# Antibody Fv variants against Wolbachia RadC

The target is the DNA repair protein RadC from an unclassified Wolbachia, possibly a single domain of it: MLDYLKVSIGSLNKENFRVIYMNKRYRLIAEDLQNFGTVDQTPIYVREIIRRALLIGSTSIVISHNHPSGDIQPSSSDMFLTRQLAEACKSIGIELIDHIIITFSSYFSFKENRLLLE

The starting Fv: VH: QVQLVQSGAEVKKPGASVKVSCKASGYILASRPINWVRQAPGQGLEWMGWILSSLDIIDYAQKVQGRVTMTADTSTSTAYMDLRSLRSDDTAVYYCARLAIHEGSYVIDVWGQGTTVTVSS VL: DIVMTQTPLSLSVTPGQPASISCKSSQSLLLGENNTFLYWYLQKPGQPPQLLIYEVSNRFSGVPDRFSGSGSGTDFTLKISRVEAEDVGIYYCMQLYQVPITFGQGTKVEIK

Structure prediction before any mutation:
Amino acid sequence: MLDYLKVSIGSLNKENFRVIYMNKRYRLIAEDLQNFGTVDQTPIYVREIIRRALLIGSTSIVISHNHPSGDIQPSSSDMFLTRQLAEACKSIGIELIDHIIITFSSYFSFKENRLLLE
Amino acid sequence: QVQLVQSGAEVKKPGASVKVSCKASGYILASRPINWVRQAPGQGLEWMGWILSSLDIIDYAQKVQGRVTMTADTSTSTAYMDLRSLRSDDTAVYYCARLAIHEGSYVIDVWGQGTTVTVSS
Amino acid sequence: DIVMTQTPLSLSVTPGQPASISCKSSQSLLLGENNTFLYWYLQKPGQPPQLLIYEVSNRFSGVPDRFSGSGSGTDFTLKISRVEAEDVGIYYCMQLYQVPITFGQGTKVEIK
Repeated sequence: MLDYLKVSIGSLNKENFRVIYMNKRYRLIAEDLQNFGTVDQTPIYVREIIRRALLIGSTSIVISHNHPSGDIQPSSSDMFLTRQLAEACKSIGIELIDHIIITFSSYFSFKENRLLLE
Repeated sequence: QVQLVQSGAEVKKPGASVKVSCKASGYILASRPINWVRQAPGQGLEWMGWILSSLDIIDYAQKVQGRVTMTADTSTSTAYMDLRSLRSDDTAVYYCARLAIHEGSYVIDVWGQGTTVTVSS
Repeated sequence: DIVMTQTPLSLSVTPGQPASISCKSSQSLLLGENNTFLYWYLQKPGQPPQLLIYEVSNRFSGVPDRFSGSGSGTDFTLKISRVEAEDVGIYYCMQLYQVPITFGQGTKVEIK
């Protein structure tokens, strides 16, 4: 996963978001490219992620995006999106596995840093 | 135990509307999609659409798009299907049915008892 | 839309004998490596449909062992090893691969 994400988005000069939809055995079903513009649009993004999961039968999700600056620290927008998505997933029985921030050389995992569980 | 209990039978004239209710108990209505499925006399099952009310996710079958509205009232744990501009070929039994996750798989596991809607002149 | 085609549309079965129902989809219901969104329902007289089999071959809770499902891709089979009086009704295959959700025409199973 991490090597794929680093090659895919790790060196891009703009923020790119990936939503990775997996089944109950953590096998890839689909990968969607999203651009999350502002925190104001977070409810719209959460709704569309869940709608997609329902339509394709996904029960496990990873979200990932790059920071072109090379800074792996999550922004306040990253924190807010992750909380909203985690709550929505939990309420309907979908697992949010992780949110991974990728740079050319490094990564930040919300799960590894205990920021995924509320 | 999870249950879906629907409103009673209705007789309507062509051009009227009908609103069928589906009251959920034993789980949180807003946490699972509700499907609406109809069955004309002597015919098979036809999916009409679904709603997940916690996130306002709604999809309608193309055949009823523009004539149907699906809503939910979380305070009463009740889902609704409103079908407008009724025709004689809308005569059917209307079911609500829950989409859930069972052992990691999506299933439609619980069905309401059905609501008979008769459209006749 | 995915067309689901059942054969036969009607069966008369002597009690205790096996029954077999075929369902064919107009496209593959396999998503990824191992999720096939094919389901079987029984609608007994005067009742709503009830789930028998999910994802091709998995029996739902409380479904007797005499019901089994098999198949892959576009071709699926429901088997009843010994038909009992309580198995009378209309059997439907259904797909959850994509919206609109679609059902087969139904197979009516009767006792001779």

Heavy- and light-chain residues carry the prefixes H: and L:, and target residues carry none. Numbering is sequential along each chain. Every structure and effect here is predicted, and none rests on a binding measurement.

The site centers on the target helix bearing Arg47, Ile50, Arg51, Leu54 and Leu55, which faces CDR-H2. CDR-H3 covers the following stretch, Gly57 to Thr59. On either flank, CDR-H1 meets Ser91 and Ile92, and CDR-L1 meets the loop from Asn23 to Arg27.

## H:p.Ser31Asn

H:Ser31 in CDR-H1 only grazes Ser91 and Ile92. Asparagine here is predicted to strengthen binding greatly, and the mutant becomes the current lead.

H:Asn31 rests against Ser91, suggesting that its extra length closes a gap. Elsewhere, the H:Glu103 backbone replaces H:Ser105 as hydrogen-bond partner of Lys24, and H:Trp50 loses contact with Leu54, so the effect may not be wholly local.

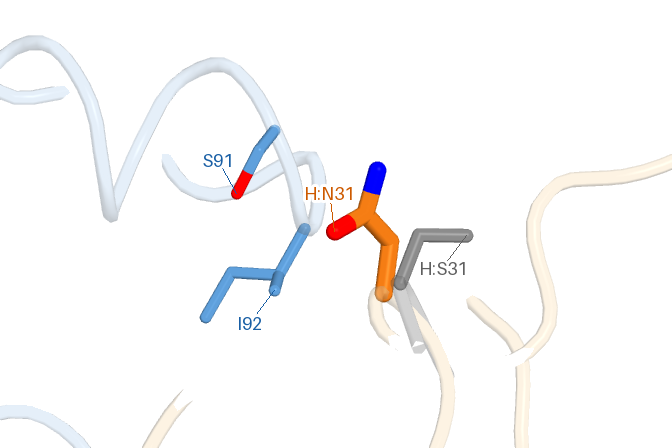
H:p.Ser31Asn beside Ser91 and Ile92, with the old side chain gray, the new one orange and target residues blue. Dashes in these pictures mark polar contacts in a single prediction; the discussion ignores those that don't recur across predictions.

## L:p.Val99Leu

L:Val99 in CDR-L3 lies against Leu55. Lengthening it to leucine leaves predicted binding about the same, so valine stays. Leucine makes the same contact, and either aliphatic side chain seems sufficient.

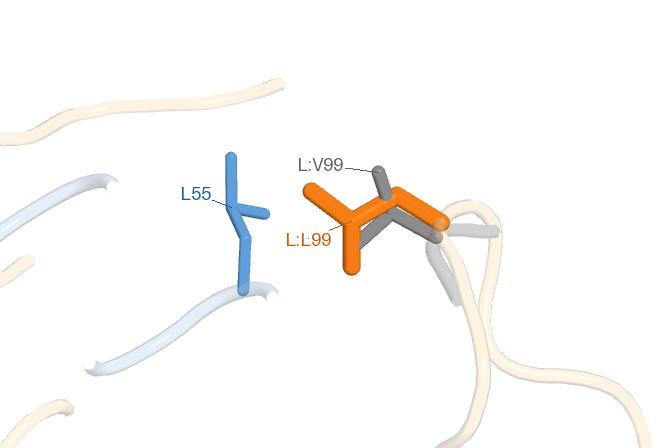
L:p.Val99Leu next to Leu55.

## H:p.Arg32Asn

H:Arg32 hydrogen-bonds to the backbone of Ser91 and Ile92 and leans on Ile92. The calculation strongly disfavors asparagine, and the edit is dropped. The complex cannot be modelled reliably, but a short polar side chain probably lacks the reach and surface to engage this helix end.

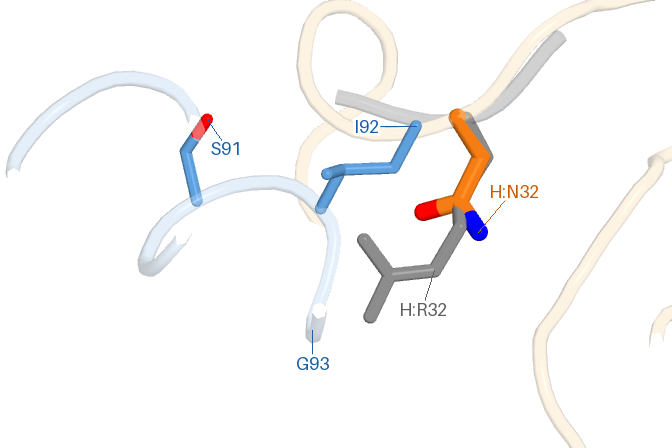
H:p.Arg32Asn with Ser91, Ile92 and Gly93.

## H:p.Tyr106Leu

H:Tyr106 in CDR-H3 spreads over Leu54, Gly57, Ser58 and Thr59, and hydrogen-bonds to the Ser58 backbone. Leucine is predicted to weaken binding severely, so tyrosine is kept. No trustworthy placement emerges for the mutant. Leucine removes both the flat ring and the hydroxyl, and either loss could be responsible.

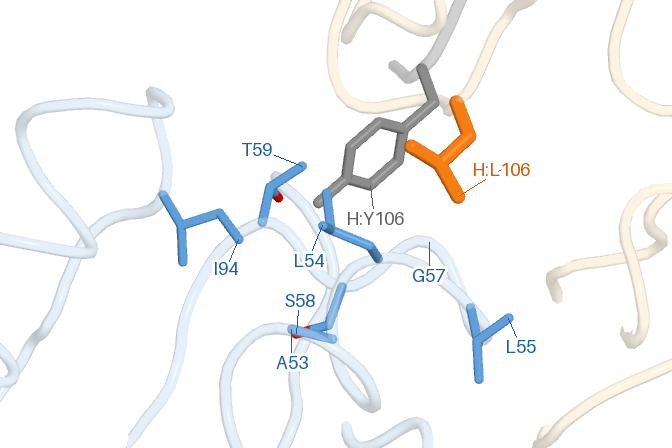
H:p.Tyr106Leu among target residues including Leu54, Gly57, Ser58 and Thr59.

## H:p.Leu55His

H:Leu55 in CDR-H2 contacts Ile50. Histidine is neither favored nor disfavored by the calculation, and the current lead stands. The ring settles against Arg47 instead, apparently trading one contact for another of similar worth.

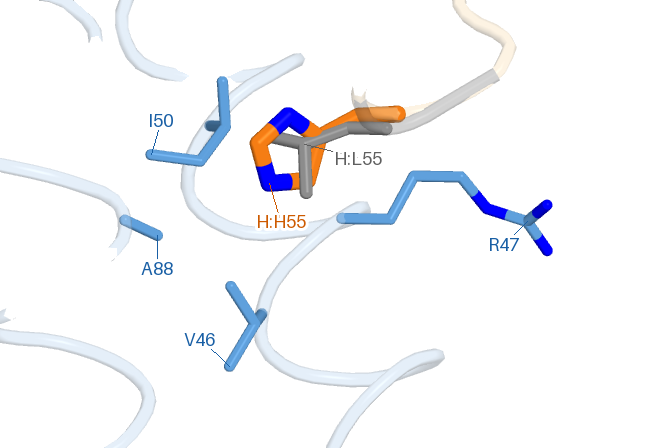
H:p.Leu55His near Val46, Arg47, Ile50 and Ala88.

## H:p.Asn31His

H:Asn31, retained from the first mutant, sits against Ser91. With histidine, predicted binding hardly moves, and asparagine remains. The Ser91 contact persists, and H:Trp50 regains Leu54. Reaching Ser91 may matter more than which polar group does it.

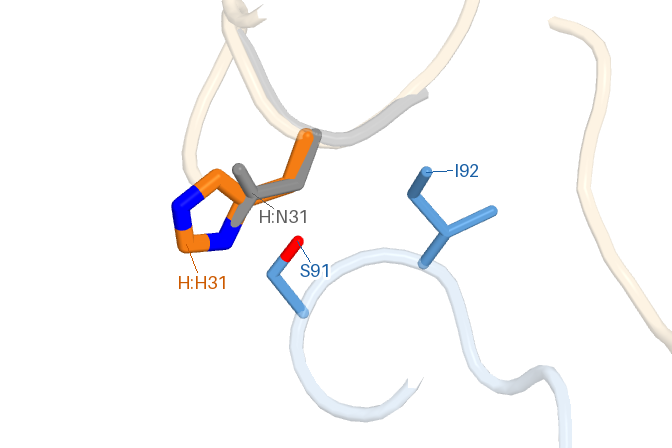
H:p.Asn31His beside Ser91 and Ile92.

## H:p.Ile57Glu

H:Ile57 in CDR-H2 nestles among Arg47, Ile50 and Arg51. Glutamate is heavily disfavored by the calculation and is not carried forward.

Without a dependable model, the reason is an inference. Two arginines might seem to invite an acid, but isoleucine probably covers their aliphatic stems along with Ile50, where a carboxylate would be costly to bury. Arg51 also already pairs with H:Asp59.

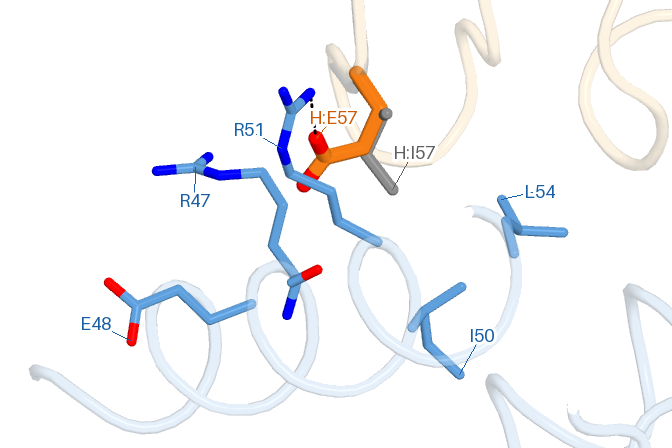
H:p.Ile57Glu with Arg47, Glu48, Ile50, Arg51 and Leu54.

## L:p.Leu31Arg

L:Leu31 in CDR-L1 touches the hydrophobic pair Ile29 and Ile56. The calculation strongly favors arginine, making this mutant the current lead.

L:Arg31 keeps both contacts and adds a hydrogen bond to the Ile56 backbone. Its stem plausibly stands in for leucine while its tip reaches a polar partner. L:Asn34 also gains a hydrogen bond to Asn23, and H:Trp50 recovers Leu54, either of which may contribute.

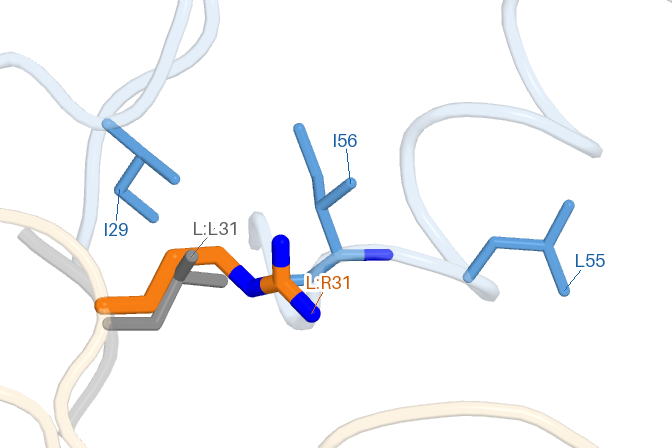
L:p.Leu31Arg with Ile29, Leu55 and Ile56.

## H:p.Asp56Thr

H:Asp56 in CDR-H2 just brushes Arg47. Threonine makes no appreciable difference to predicted binding, so aspartate stays. The contact remains marginal, which suggests that the charge contributes little here.

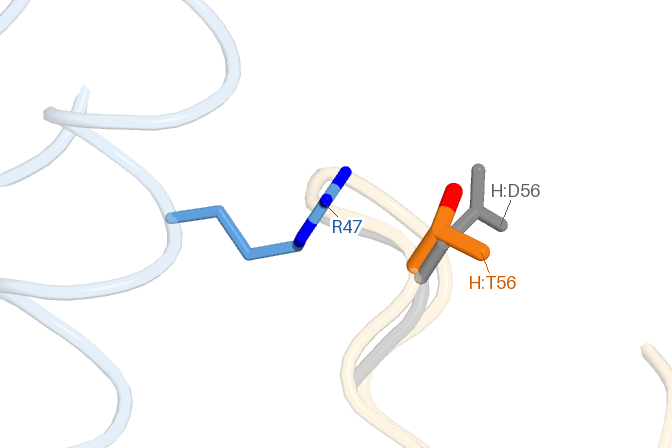
H:p.Asp56Thr near Arg47.

## H:p.Arg32Phe

In the current lead, H:Arg32 still hydrogen-bonds to the backbone of Ser91 and Ile92. Phenylalanine comes out about level in the calculation, and arginine is retained.

The ring gives up those bonds but lies on Ile92, while H:Leu55 picks up Arg47 and H:Ile101 picks up Ile94. Taken with the asparagine result, this suggests that the position needs a large side chain, working through either hydrogen bonds or packing.

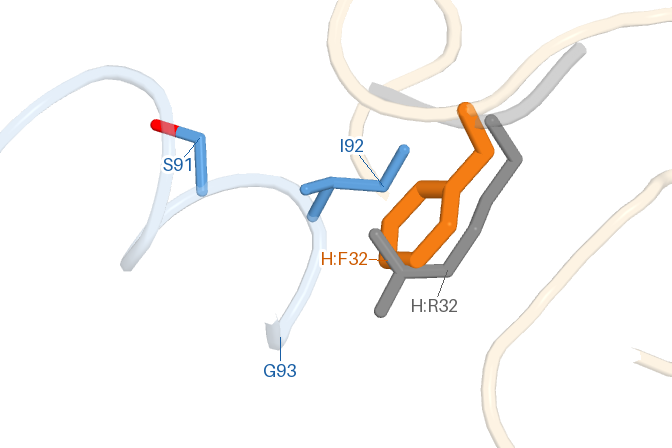
H:p.Arg32Phe with Ser91, Ile92 and Gly93.

## L:p.Asn34His

L:Asn34 in CDR-L1 hydrogen-bonds to Asn23. Predicted binding is essentially unchanged with histidine, and the edit is set aside. The ring loses that bond and leans on Arg27, probably an even exchange.

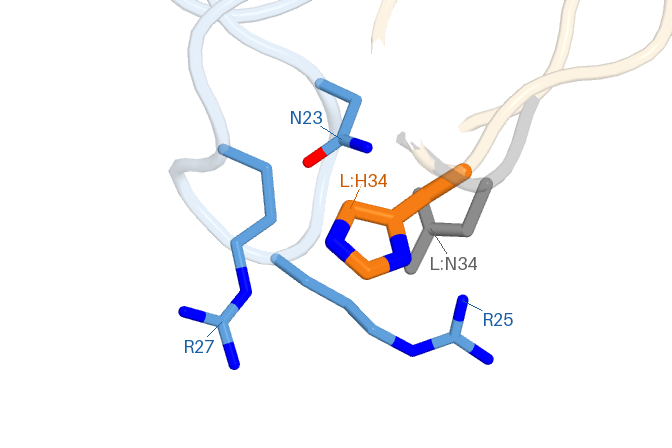
L:p.Asn34His by Asn23, Arg25 and Arg27.

## H:p.Val107Tyr

H:Val107 in CDR-H3 has no consistent contact with the target. The calculation is indifferent to tyrosine, so valine stays.

Tyrosine finds no steady partner either, although other contacts shift. H:Ile101 leaves Thr59 and Gly93 for Ile94, H:Tyr106 bonds to the Ala53 backbone, and H:Arg32 rests on Ile92. These changes appear to cancel.

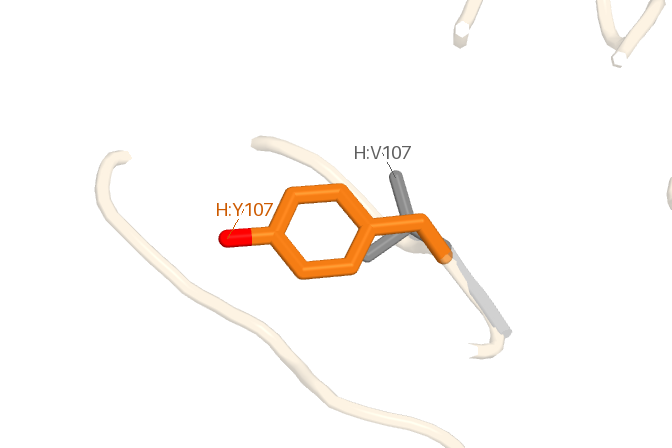
H:p.Val107Tyr, with no target residue near enough to draw.

## L:p.Tyr97Ile

L:Tyr97 in CDR-L3 makes only glancing contact with Leu55. Isoleucine is predicted to weaken binding, and tyrosine is kept. The new contact is just as slight, so the contacts do not explain the loss. The ring may support the antibody's own loops.

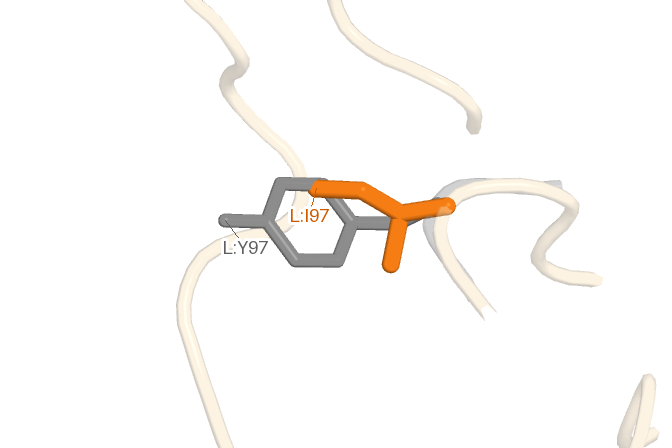
L:p.Tyr97Ile, with no target residue within drawing distance.

## L:p.Asn34Glu

L:Asn34, still hydrogen-bonded to Asn23, is now replaced by glutamate. This mutant is favored by the calculation and becomes the current lead.

L:Glu34 keeps the Asn23 bond, lies against Arg25 and Arg27, and forms a salt bridge with Arg25. Whereas histidine swaps contacts, glutamate adds them, and its charge probably suits this basic loop.

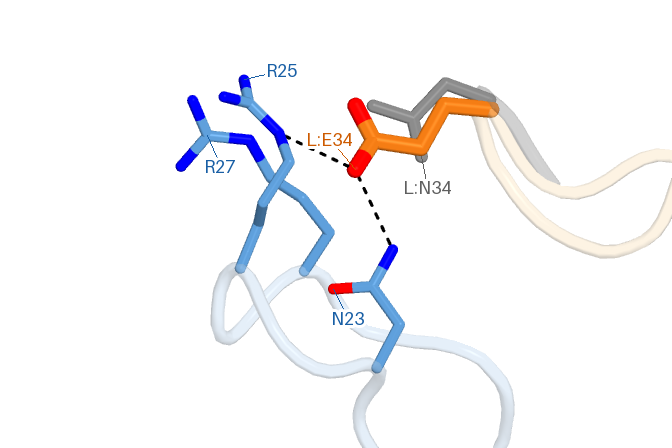
L:p.Asn34Glu by Asn23, Arg25 and Arg27.

## H:p.Ser31Asn, L:p.Leu31Arg and L:p.Asn34Glu together

The best design overall carries these three edits: VH: QVQLVQSGAEVKKPGASVKVSCKASGYILANRPINWVRQAPGQGLEWMGWILSSLDIIDYAQKVQGRVTMTADTSTSTAYMDLRSLRSDDTAVYYCARLAIHEGSYVIDVWGQGTTVTVSS VL: DIVMTQTPLSLSVTPGQPASISCKSSQSLLRGEENTFLYWYLQKPGQPPQLLIYEVSNRFSGVPDRFSGSGSGTDFTLKISRVEAEDVGIYYCMQLYQVPITFGQGTKVEIK

It is predicted to bind far more strongly than the start, and its interface is modelled with confidence. L:Arg31 still touches Ile29 and Ile56, but its backbone hydrogen bond no longer appears, so that bond is an uncertain explanation for its benefit. The starting salt bridge from L:Glu33 to Arg27 is also absent.

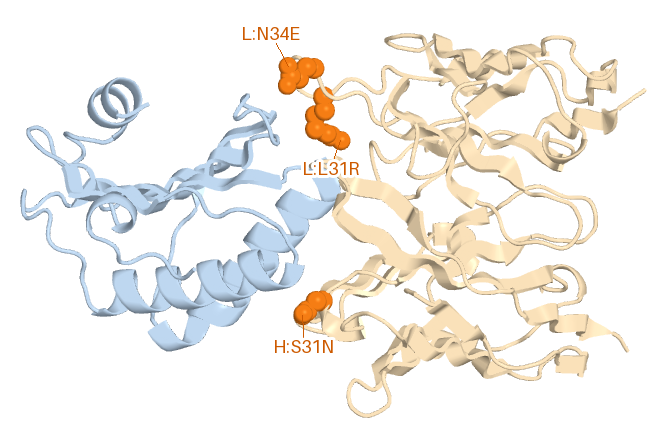
The final complex, with the target pale blue, the Fv pale orange and side chains that differ from the start as orange spheres.

## What the predictions favor against RadC

At the center, the predictions favor hydrophobic H:Ile57 on the helix and aromatic H:Tyr106 over the stretch that follows. H:Pro33, H:Trp50 and the H:Asp59 salt bridge also engage this helix, though no mutant tests them.

Near Ser91 and Ile92, they favor asparagine or histidine over serine at H:31, and a large residue, arginine or phenylalanine, at H:32. In CDR-L1, they favor long charged side chains: arginine at L:31 against Ile29 and Ile56, and glutamate at L:34 facing Asn23 and Arg25. The edits tried at H:55, H:56, H:107 and L:99 make little difference.

The calculation argues against an acid at H:57 despite the nearby arginines, a short polar residue at H:32, and aliphatic replacements for H:Tyr106 or L:Tyr97.